The surface that the binder covers on this Dyadobacter lipoprotein consists mainly of two strands, one rich in leucine and the other mixing valines with charged residues, together with nearby loops and one face of a helix.

Target sequence: MKSKNMFPIALQLTLILLTSCSNNDNLNVRVKDSDTQYTFTAQYDRGKTIAVQQYVNAMLQPNRIFADHNEQVEKDIKLTDGAAFYLESSPGDLTIEFEKQKNSKAAYSKIRKLCQGIKEVVAGK

Starting minibinder, 94 residues: DNLNLQYEFTPTIPANDKDDLKDFVRDIKNADSDDEAVDVIRNFFEDHSYMQDAIDEFIEEQGESGKDRFVSAVLRQVERFLAALDDDDDDDDN

The two are predicted to dock like this:
Amino acid sequence: MKSKNMFPIALQLTLILLTSCSNNDNLNVRVKDSDTQYTFTAQYDRGKTIAVQQYVNAMLQPNRIFADHNEQVEKDIKLTDGAAFYLESSPGDLTIEFEKQKNSKAAYSKIRKLCQGIKEVVAGK
Amino acid sequence: DNLNLQYEFTPTIPANDKDDLKDFVRDIKNADSDDEAVDVIRNFFEDHSYMQDAIDEFIEEQGESGKDRFVSAVLRQVERFLAALDDDDDDDDN
Repeated sequence: MKSKNMFPIALQLTLILLTSCSNNDNLNVRVKDSDTQYTFTAQYDRGKTIAVQQYVNAMLQPNRIFADHNEQVEKDIKLTDGAAFYLESSPGDLTIEFEKQKNSKAAYSKIRKLCQGIKEVVAGK
Repeated sequence: DNLNLQYEFTPTIPANDKDDLKDFVRDIKNADSDDEAVDVIRNFFEDHSYMQDAIDEFIEEQGESGKDRFVSAVLRQVERFLAALDDDDDDDDN
């Protein structure tokens, strides 16, 4: 019997990879990556806040993202090279949301490398 | 240094690749080693380059059993996805 006309154009497969469970509730990094969005979320020791903010400012020069360490930030950011993303941060917390359809592949590579560096800073590497 | 790292990927797969997913599962299960199984997975997702670095990080963070854990996680989740698709198709044809 002919099926109804519910043929989907594309299938979405969700894969979740966990490296390990840690007893340290203050050090969590989560990356969601899809064809349309990249989202980076980090929870870390509040004592790492200044290092993270300094790292972000250094990597995104000439753009200065954080004017004062320990400040809450919730805003859309557009860098001088055109890369655009949403940033939400407070002491010990940082979230970046990046839309691939609104950005170039070069912007994606830059933001992904930034977030990988943030992960290194919070992990003590 | 006790990082809890989670990757969540939602690759979009064309609807006509359902048979390719079944072949993918078979190829993983028939692999002669964990190294070969990881290669099967990398090749299947070669057009999703954002996954390749995460695969490396996941395996490295897990140590000696990292490849086995990665392969098992992928296989289990893909099999669940396929089972859900088969049930949905059968229900609609009746």

All structures and binding effects described here are computed, not measured. Binder residues Q6 to T12 form a strand that lies between the two target strands, making backbone hydrogen bonds to target L13, L15 and L17 on one side and V29, V31 and D33 on the other. The binder's helices cover the leucines and reach target Y108, R112 and K119. Each design is made from, and compared with, the best one so far, called the parent sequence.

## Design 1: P11->F

Binder P11, in the strand, pairs its backbone with target L13 and rests against that leucine. The predicted effect of phenylalanine here is positive, and the substitution is carried forward. F11 keeps the pairing and now lies against target L15. A large nonpolar side chain probably suits this leucine-rich surface, and phenylalanine also fits a strand more readily than proline does.

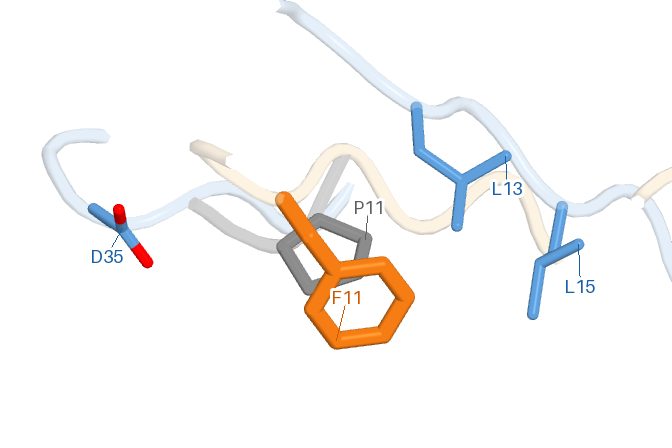
P11->F, with the old side chain in gray, the new one in orange, and target L13, L15 and D35 in blue. Here and below, any dashes link polar atoms that lie close in one sampled model; the text follows the consensus of the predictions, so the two can differ.

## Design 2: F9->H

In the middle of the binder strand, F9 pairs with the backbone of target L15 and touches target D33. Histidine has a negative predicted effect, so F9 stays. H9 preserves both contacts and adds a hydrogen bond to D33, which apparently does not make up for placing a smaller, more polar ring beside the target's leucines.

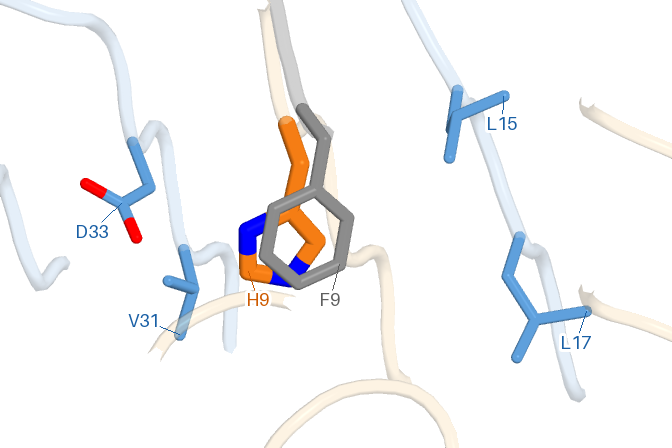
F9->H beside target L15, L17, V31 and D33.

## Design 3: L85->I

L85, in the binder's fourth helix, contacts target L11. With isoleucine the predicted effect is neutral, and the parent sequence is unchanged. I85 reaches the same leucine, suggesting that either nonpolar shape serves for this contact.

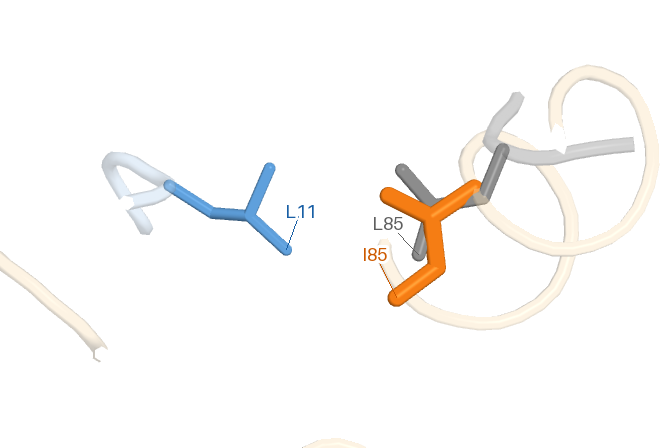
L85->I next to target L11.

## Design 4: Q62->D

Q62, in the binder's third helix, rests on target T19 and hydrogen bonds to its backbone. Aspartate makes essentially no difference to the prediction and is not adopted. The shorter D62 only grazes T19, so the glutamine's hydrogen bond seems to contribute little.

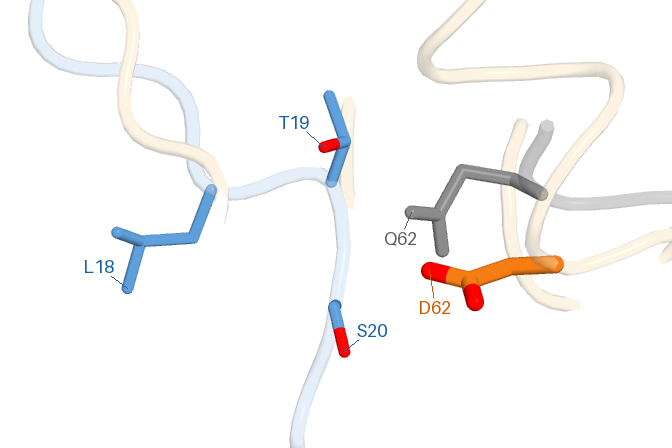
Q62->D near target L18, T19 and S20.

## Design 5: F9->Y

This substitution adds a hydroxyl to binder F9, the strand residue that pairs with target L15 and lies against target D33. The predicted effect is strongly negative, and phenylalanine is retained. The variant cannot be placed reliably on the target, so its contacts are unknown. Taken with histidine, the result suggests that this site disfavors polar groups on the ring.

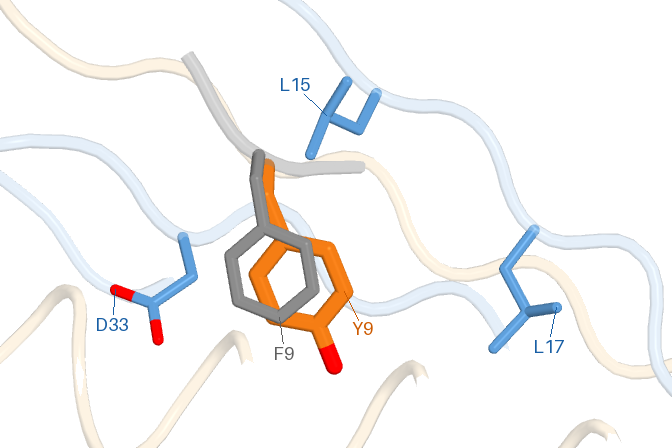
F9->Y with target L15, L17 and D33.

## Design 6: F11->S

Binder F11 pairs with the backbone of target L13 and sets its ring against target L15. Replacing it with serine has a large negative predicted effect, and the parent sequence stands. No dependable model of the complex emerges. Serine has the backbone NH that proline lacks, so the earlier gain from phenylalanine probably involves its nonpolar side chain as well as any backbone change.

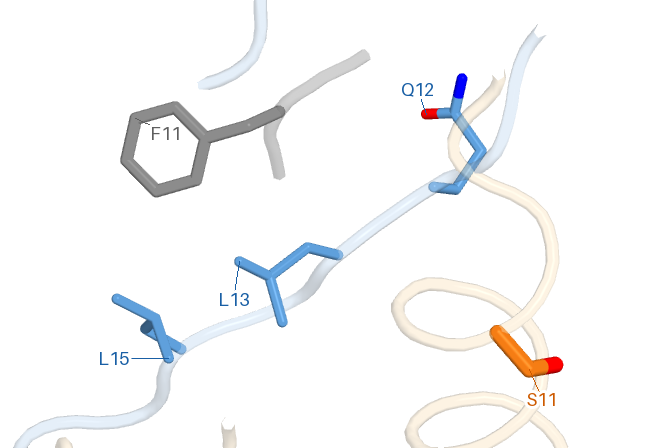
F11->S, laid onto the parent's pose, with target Q12, L13 and L15.

## Design 7: F11->G

Glycine removes the side chain of binder F11, which contacts target L15 while its backbone pairs with target L13. The predicted effect is again strongly negative, leaving F11 in place. The binding arrangement is uncertain, but lost nonpolar contact and a more flexible strand are plausible causes.

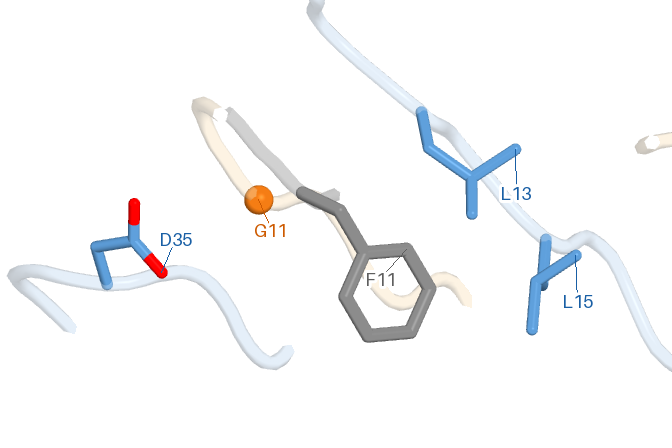
F11->G alongside target L13, L15 and D35.

## Design 8: Q77->L

From the binder's fourth helix, Q77 touches target L15 and I16 and hydrogen bonds to the I16 backbone. For leucine the predicted effect is negative, and it is dropped. The modelled position is too uncertain to supply contacts. Leucine's side chain cannot hydrogen bond, so it may leave part of the target backbone covered but without a partner.

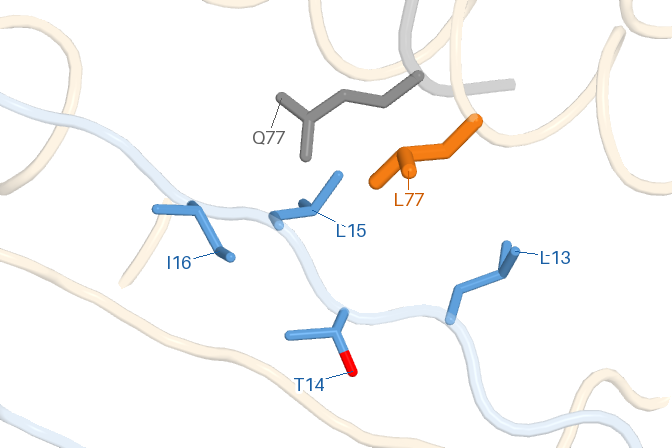
Q77->L by target L13, T14, L15 and I16.

## Design 9: Q6->F

Q6 begins the binder strand, pairing with target V29 and V31 and contacting target I16, L18 and R30. Phenylalanine produces a strongly negative predicted effect, so glutamine remains. There is no trustworthy structure to explain why. A rigid ring may fit poorly where a flexible, polar side chain lies between the two target strands.

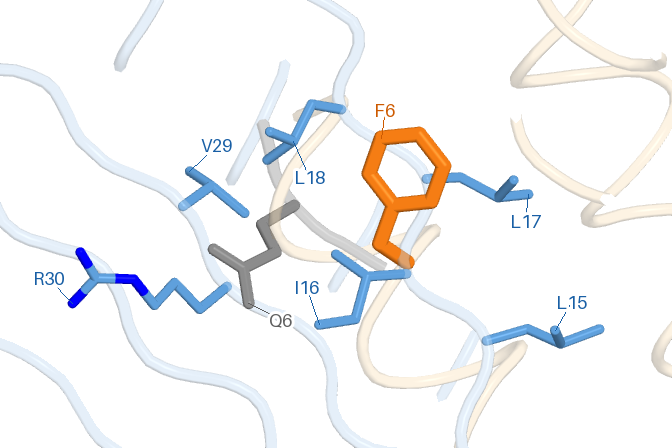
Q6->F, laid onto the parent's pose, among target residues including I16, L18, V29 and R30.

## Design 10: F58->Y

F58, in the binder's third helix, lies over target L17, L18 and T19. The predicted effect of tyrosine is positive, and Y58 joins the parent sequence. Of those contacts it keeps only L17, but elsewhere binder F9 gains contact with target L15, binder F11 meets target D33, and binder T10 pairs with the backbone of target D35. The benefit may come from a better seated strand, since the tyrosine's own contacts do not explain it.

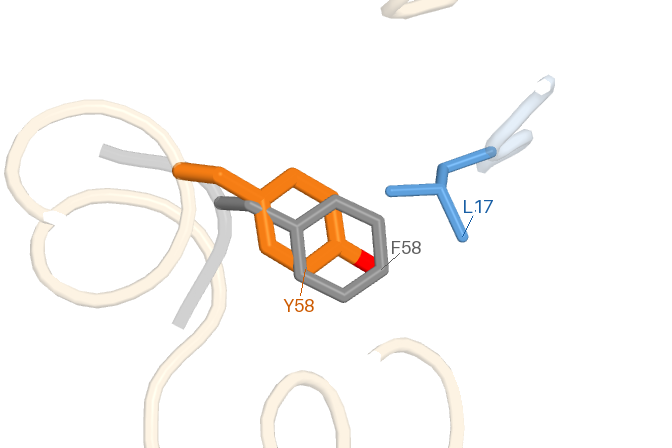
F58->Y at target L17, with the old binder laid onto the new pose.

## Design 11: P14->E

Binder P14 sits in the loop after the strand and has no consistent target contact. Glutamate's predicted effect is strongly negative, and proline is kept. E14 merely brushes target I9, while binder F11 loses its contacts with target D33, S34 and D35. Proline's rigidity may help hold the end of the strand in position.

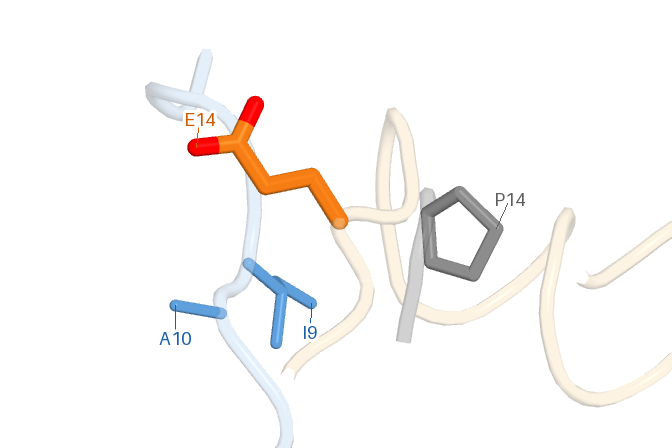
P14->E near target I9 and A10.

## Design 12: L21->Y and L85->I

Binder L21, in the first helix, and L85, in the fourth, both contact target F7 in the current parent sequence. Together the substitutions have a negative predicted effect, and neither is kept. Y21 meets target L11 instead, and I85 scarcely reaches target P8, so losing the leucine contacts with F7 may be the cost. L85->I was neutral alone, but in an earlier parent with different contacts, so tyrosine cannot be firmly blamed.

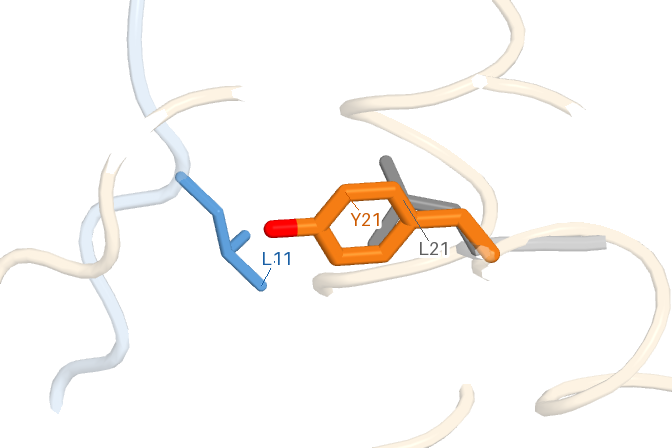
L21->Y at target L11, with the old binder laid onto the new pose.

## Design 13: L5->I and Q62->A

Binder L5, just before the strand, pairs with the backbone of target T19 and touches target V29, while binder Q62 hydrogen bonds to T19. The combined predicted effect is positive, and both substitutions are carried forward. I5 keeps the leucine's contacts, adds a hydrogen bond from its backbone to T19 and reaches target K119. A62 rests against T19, and binder N4 exchanges target L27 and N28 for S20. A β-branched residue may favor an extended backbone while alanine makes room around T19, but their contributions cannot be separated.

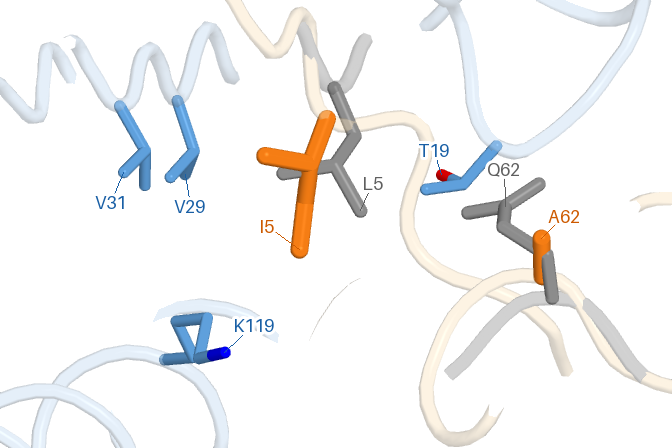
L5->I and Q62->A with target T19, V29, V31 and K119.

## Design 14: N16->L and V74->W

Binder loop residue N16 contacts target M6 and pairs with the backbone of target F7, while V74, in the binder's fourth helix, touches target L15. The pair of substitutions has a large negative predicted effect and is discarded. L16 loses the pairing and only skims target F7 and L11. W74 covers target L13 and L15, but binder T10 no longer pairs with target D35. A loosened loop, crowding by tryptophan, or both could be responsible.

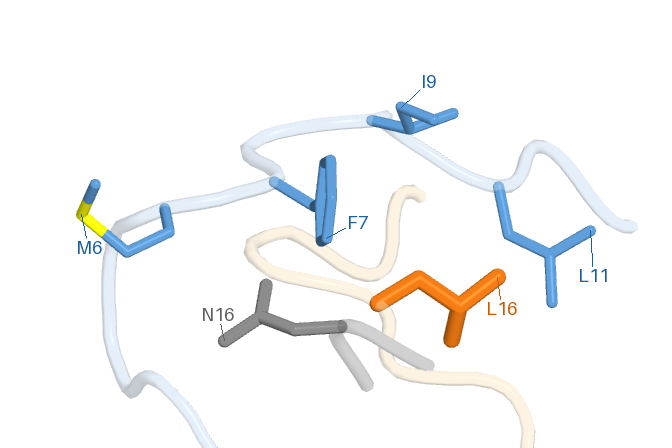
N16->L among target M6, F7, I9 and L11.

## Design 15: D17->M

D17, in the same binder loop, makes only glancing contact with target N5 and F7. With methionine the predicted effect is strongly negative, so aspartate stays. M17 finds no consistent partner, binder F9 loses side-chain contact with target L15, and binder T10 loses its pairing with target D35. Aspartate may support the loop's shape or suit its exposure to water, though the contacts do not settle this.

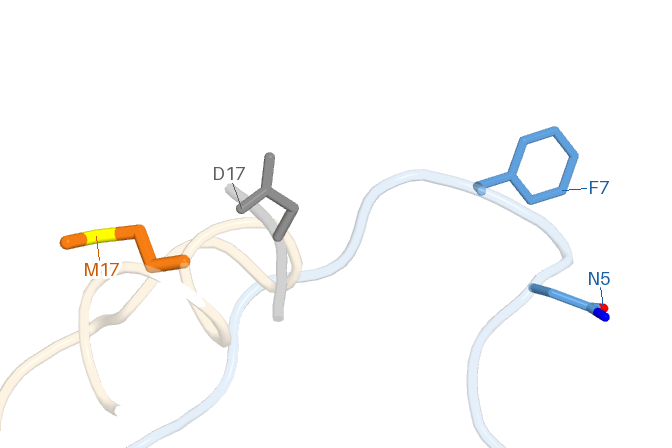
D17->M near target N5 and F7.

## Design 16: A15->S

Binder A15, also in this loop, lightly brushes target F7. The predicted effect of serine is neutral, and the parent sequence is retained. S15 has similarly faint contact, with target L11, suggesting that either small side chain is tolerated.

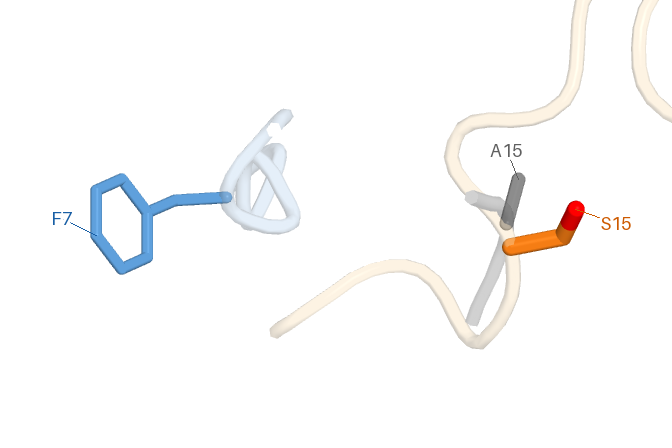
A15->S beside target F7.

## What the predictions favor

The best design carries L5->I, P11->F, F58->Y and Q62->A. Its predicted binding is far better than that of the starting design, and its interface is modelled with confidence.

Final sequence: DNLNIQYEFTFTIPANDKDDLKDFVRDIKNADSDDEAVDVIRNFFEDHSYMQDAIDEYIEEAGESGKDRFVSAVLRQVERFLAALDDDDDDDDN

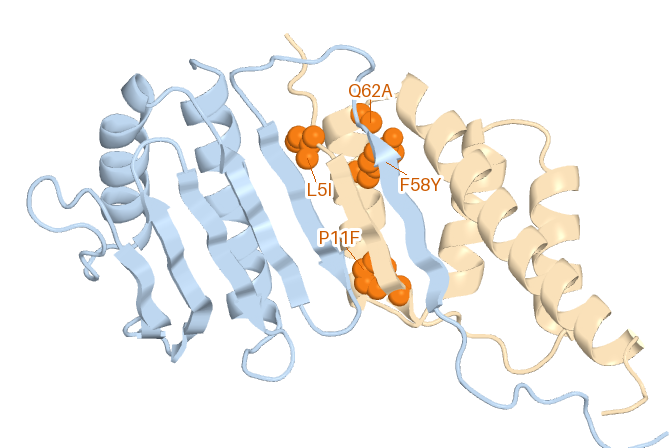
The final complex, with the target in pale blue, the binder in pale orange, and side chains that differ from the start as orange spheres.

The predictions favor a binder strand that pairs with the target along both edges and carries particular side chains. Binder position 6 does better with glutamine than with phenylalanine. Position 9 favors phenylalanine, against target L15 and L17, over more polar rings. Position 11 also favors phenylalanine, which in the final model lies along target D33 to D35.

On the binder helices, the favored residues are glutamine at 77 and tyrosine at 58, which in the final model hydrogen bond to the backbones of target T14 and L18, respectively. Binder I5 and A62 are favored as a pair around target T19. Binder D53, E57 and E61 form modelled salt bridges with the target's basic patch of K105, R112 and K119, although no substitution tests them.

Binder positions 15, 62 and 85 tolerate the modest changes tried singly. The predictions argue against serine or glycine at 11, leucine at 77, and the combinations Y21 with I85 and L16 with W74. They also favor keeping P14 and D17 in the binder loop, even though these residues hardly touch the target.